User: The target is a nuclear transport factor 2 family protein from Streptomyces.

Target sequence: MTDDKLRWLVDRTEISETITRYFNALDLRDWPAMRATLYDTLELDFSELFGDPRAMIDSDAFIEFGRPLMGGFRATQHISPNHVITIDSDGDSAEATAYMYAWHAVDAPDGVENTYTLRGSYDISMRRTEDGWRMSRLCMHVWDEAGSKDVFRISRERYDSLHAATS

Starting binder: QKELTESEVRSGLAIGYMLAAMENGFNASSITESELEAFKNSDTKEGKAMYYGIRYFQADDDDKEEIAEELKEAL

Reply: All structures and outcomes here are computed, and none is backed by experiment.

User: Binder Y17 rests against target D52, while G47 has no steady contact. Rate Y17F with G47D as positive, negative or null for affinity.

Reply: Negative, the prediction says, so the starting design stays. The mutant cannot be placed reliably, leaving no contacts to show which replacement is responsible.

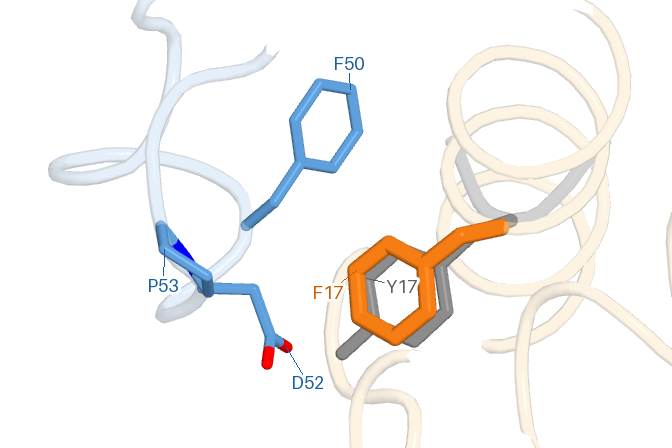
Y17F beside target F50, D52 and P53, with the old side chain gray, the new one orange and target residues blue. Dashes in these pictures mark polar contacts in a single prediction; the discussion ignores those that don't recur across predictions.

User: Does Y17E, M22R, F26L and L75K gain or lose affinity? Y17 touches target D52, M22 and F26 share its hydrophobic patch around F50 and F152, and L75 meets its F65.

Reply: It is predicted to lose heavily, with no dependable pose. Putting charges against hydrophobic surface may be the cost.

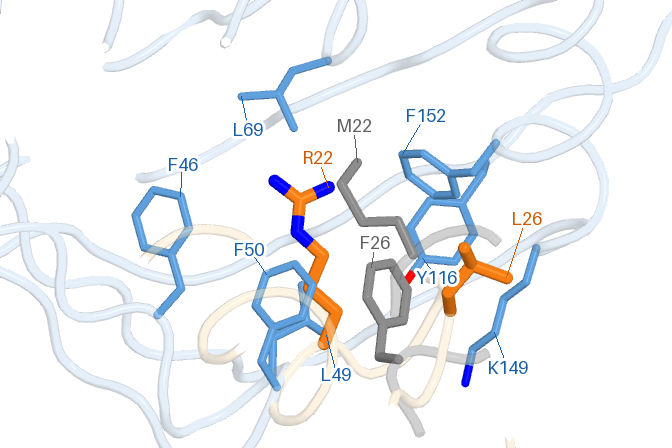
F26L and M22R, overlaid on the earlier pose, near target F50, L69 and F152.

User: What happens to binding with Y17F, M22I, F26G and D60P? The first three touch those same target sites, and D60 has no steady partner.

Reply: Predicted binding increases, making this the best design so far. F17 touches target D52 and P53, I22 keeps F50, L69 and F152, and G26 trades aromatic packing for a backbone hydrogen bond to K149. No replacement can be credited alone, though Y17F is evidently compatible with improvement.

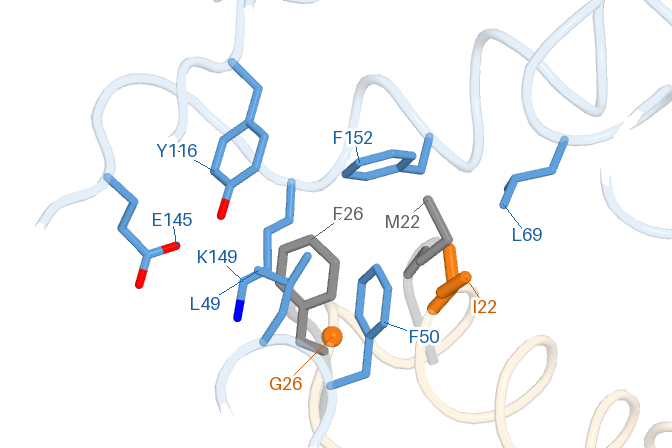
F26G and M22I near target F50, K149 and F152.

User: Rate S7I, R10Q and I31L. S7 hydrogen-bonds to target D58 and R10 to the target's M56 backbone; I31 has no steady contact.

Reply: Positive in the model, and all are carried forward. Q10 only grazes the target, but I7 lies against its strand residues T41, M56, I57 and D58. That packing plausibly outweighs the lost hydrogen bonds.

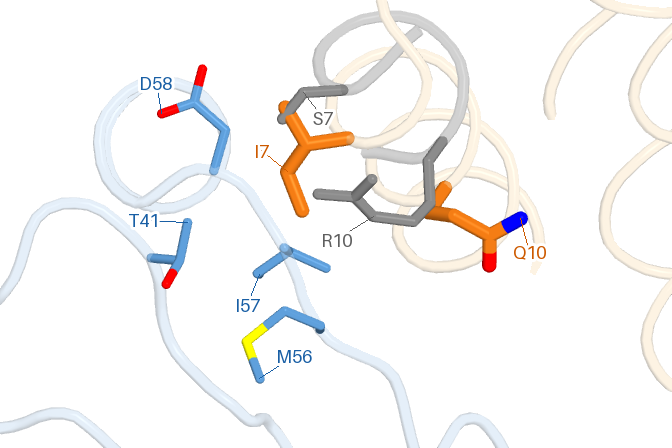
S7I and R10Q beside target T41, M56, I57 and D58.

User: Neither L4, in a loop, nor G12, in the first helix, steadily touches the target. Does L4F with G12K gain or lose?

Reply: It gains predicted affinity and becomes the best design so far. Neither new residue makes steady contact, although F17 now reaches target G51. The contacts don't really explain the gain.

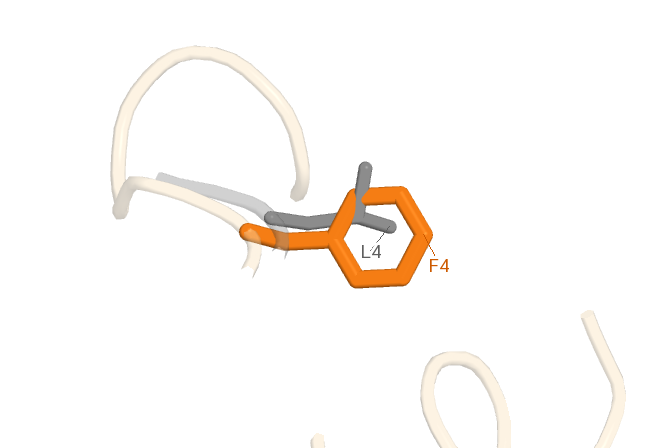
L4F, with no target residue close enough to draw.

User: What happens with L19M and A28F? L19 sits against target F65 and R156, and A28 brushes its F50.

Reply: Predicted binding drops sharply. M19 keeps target F65 but loses R156, and F28 finds no partner. Leucine's branched shape may fit better.

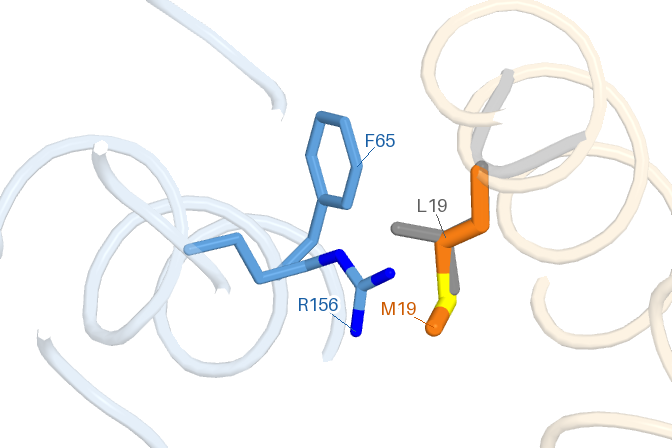
L19M beside target F65 and R156.

User: Rate I7T, A14Q, L19A and I22A. I7 covers the target's strands, A14 grazes its A55 and I57, and L19 and I22 contact its helices around F65.

Reply: Strongly negative, as modelled. Q14 adds hydrogen bonds to target D52 and the P53 backbone, but T7 barely reaches D58, A19 loses R156, and A22 swaps F65 and R153 for L69. The new bonds apparently cannot repay the lost hydrophobic bulk.

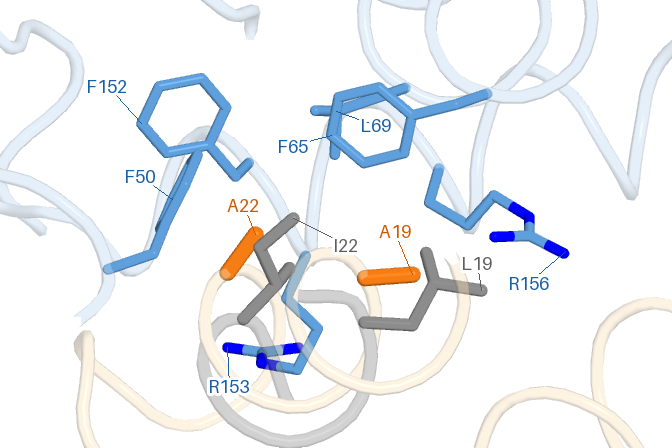
I22A and L19A near target F50, F65, F152 and R156.

User: S11 touches target I57 and hydrogen-bonds to its D58 backbone, while F17 lies on its G51, D52 and P53. Does S11M with F17Y gain or lose?

Reply: A large loss is predicted, without a trustworthy pose. Methionine lacks serine's hydroxyl and may crowd the strand, though its effect isn't isolated.

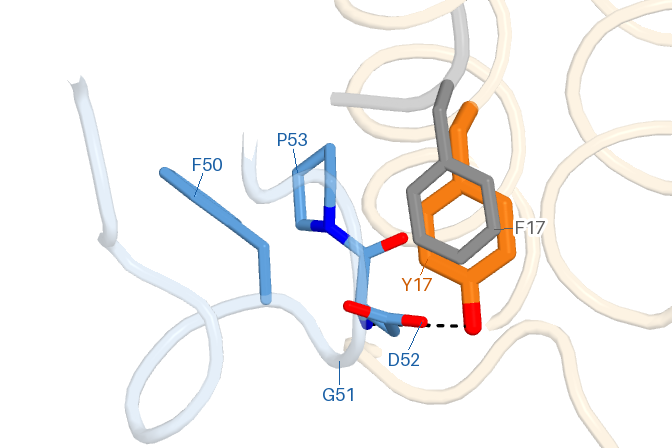
F17Y near target F50, G51, D52 and P53.

User: What about I22M with A28M? I22 contacts target F50, F65, F152 and R153, and A28 skims its F50.

Reply: Computed binding falls steeply. M22 exchanges target F65 and R153 for L69, and M28 makes no steady contact. Isoleucine may fill this site better, or position 28 may tolerate bulk poorly.

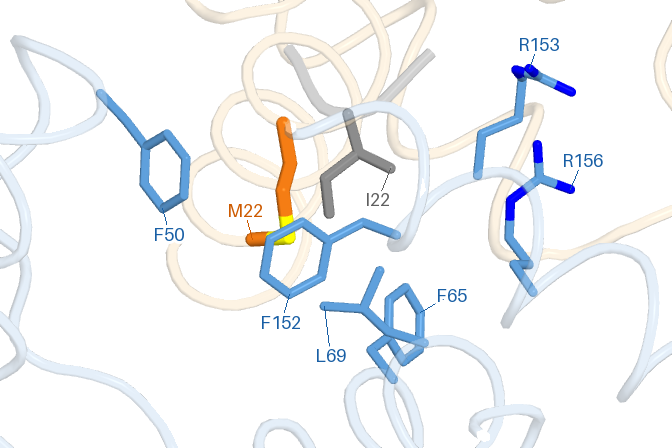
I22M among target F50, F65, L69 and F152.

User: Rate L19Y with A21G. L19 meets target F65 and R156, and A21 rests on its F50.

Reply: Very negative, by prediction. Y19 keeps both partners and hydrogen-bonds to the target's F65 backbone, but G21 loses F50. Glycine may also loosen the helix.

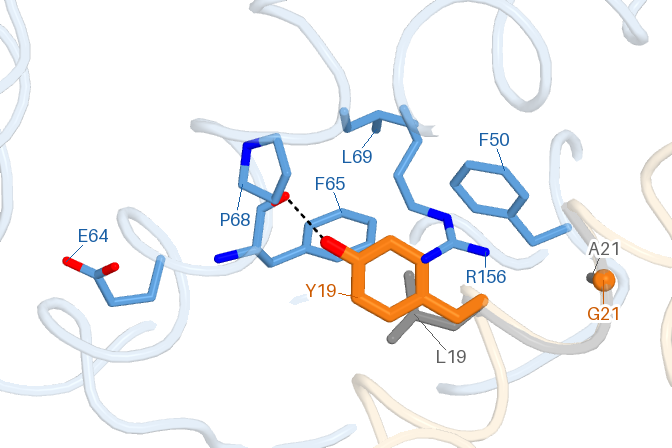
L19Y and A21G near target F50, F65 and R156.

User: Does S11T, I15T, I22T and E46R gain or lose? S11 bonds to the target's D58 backbone, I15 touches its A61 and F65, I22 its aromatic patch, and E46 forms a salt bridge with its R156.

Reply: It loses predicted affinity. T11 keeps the hydrogen bond, but T15 loses target A61, T22 loses F65 and R153, and R46 faces R156. Weaker packing and charge repulsion probably both contribute.

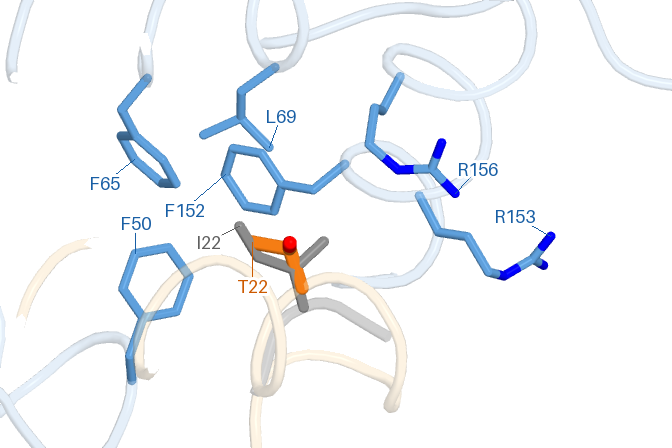
I22T near target F50, F65, L69 and F152.

User: What happens with L19Q and F57L? L19 contacts target F65 and R156, and binder F57, in the third helix, touches target P53.

Reply: Modelled binding decreases greatly. L57 touches target D52 and P53, but Q19 hardly meets its partners, and binder E23 loses its salt bridge to R156. A polar amide seems a poor substitute for leucine.

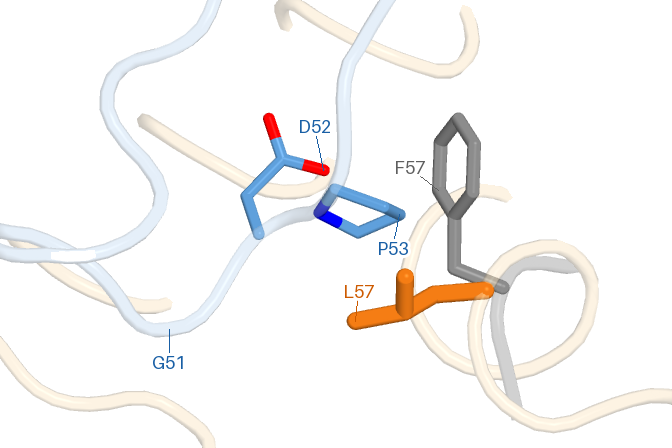
F57L beside target G51, D52 and P53.

User: Rate F17N, L19E, A21K and F57M. The old residues cover the target's G51 to P53 loop, F65, R156 and F50.

Reply: Severely negative in the prediction, and the binder's placement is uncertain. Polar and charged groups probably cannot replace so much nonpolar packing.

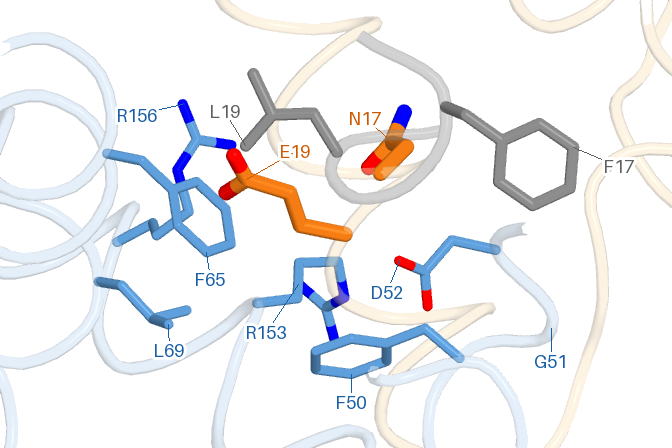
F17N and L19E, overlaid on the earlier pose, near target D52, F65 and R156.

User: Does F17R, E23L, A28L and E46V gain or lose? F17 lies on the target's P53 loop, A28 grazes its F50, and both glutamates pair with its R156.

Reply: Expect a large loss. R17 forms a salt bridge with target D52, and L23 and V46 find packing partners, but both bridges to R156 vanish and binder I7 loses most of its strand contacts. Those losses likely dominate.

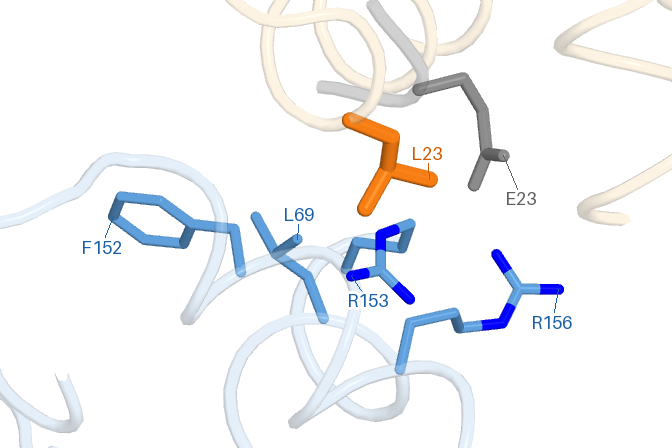
E23L near target F152, R153 and R156.

User: What happens with I7E and M18Q? I7 lies on the target's strands, and M18 nestles among its L44, F46, F50 and F65.

Reply: Predicted binding plunges, and no convincing pose emerges. Glutamate could repel target D58, and glutamine is ill suited to an aromatic pocket.

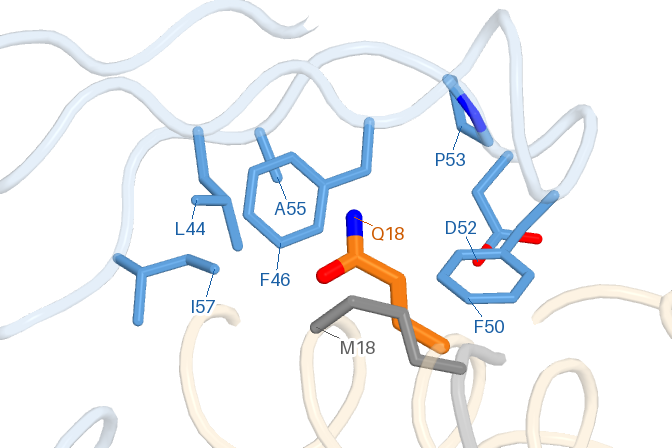
M18Q near target L44, F46 and F50.

User: Rate I7W, F17L and F57M. I7 spans target T41 and M56 to D58, while both phenylalanines touch its P53.

Reply: Strongly negative, as computed. W7 loses target I57 and D58, L17 loses G51, and M57 keeps P53. Shape seems to matter as well as hydrophobicity.

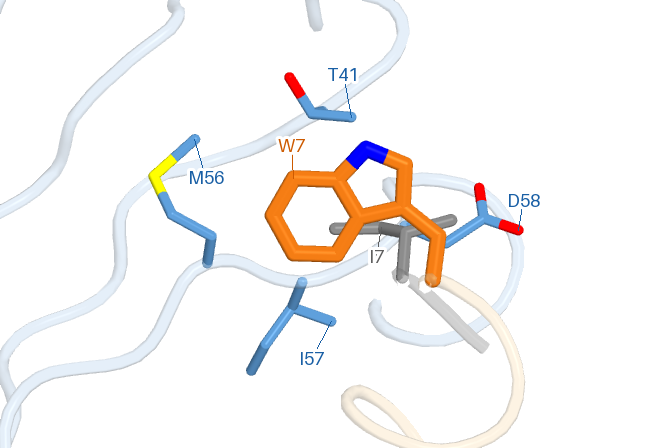
I7W beside target T41, M56, I57 and D58.

User: Does E6P, F17Y and M50R gain or lose? F17 lies on the target's G51 to P53 loop; binder E6 and M50 lack steady contacts.

Reply: Likely neither; predicted affinity holds, and the best design so far stays. Y17 touches target F50 and D52, P6 has no steady partner, and R50 sits near the like-charged R156. Tyrosine appears tolerable here, pointing to S11M as the likelier cause of the earlier loss.

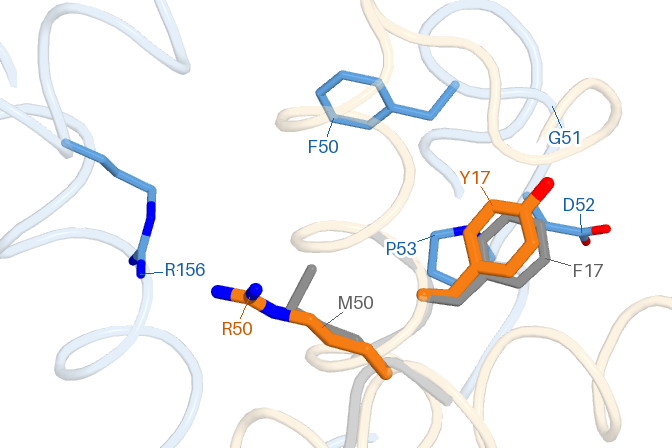
F17Y and M50R near target F50, D52, P53 and R156.

User: Which design is best overall, and what does this target want?

Reply: The best carries L4F, S7I, R10Q, G12K, Y17F, M22I, F26G, I31L and D60P, and its predicted interface is confident and far better than the start's.

Final binder: QKEFTEIEVQSKLAIGFMLAAIENGGNASSLTESELEAFKNSDTKEGKAMYYGIRYFQAPDDDKEEIAEELKEAL

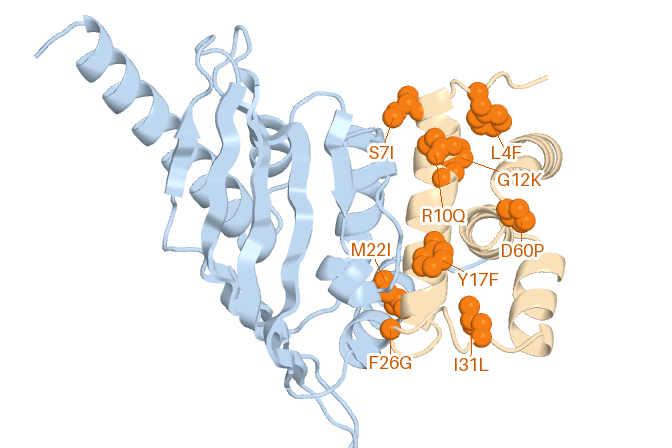
The final complex, target pale blue and binder pale orange, with side chains changed from the start as orange spheres.

The predictions favor a largely hydrophobic face on the binder's first helix. I7 covers the target's strands, I15, M18, L19, A21 and I22 engage the surface around its F50, F65 and F152, and an aromatic residue at 17 lies on its D52 loop. They also favor a small hydroxyl at binder 11 for the target's D58 backbone, and glutamates at binder 23 and 46 facing its R156.

They disfavor making that hydrophobic face smaller or more polar, enlarging binder positions 7, 11 or 28, and removing those glutamates. Since every mutant combines replacements, these preferences remain inferences.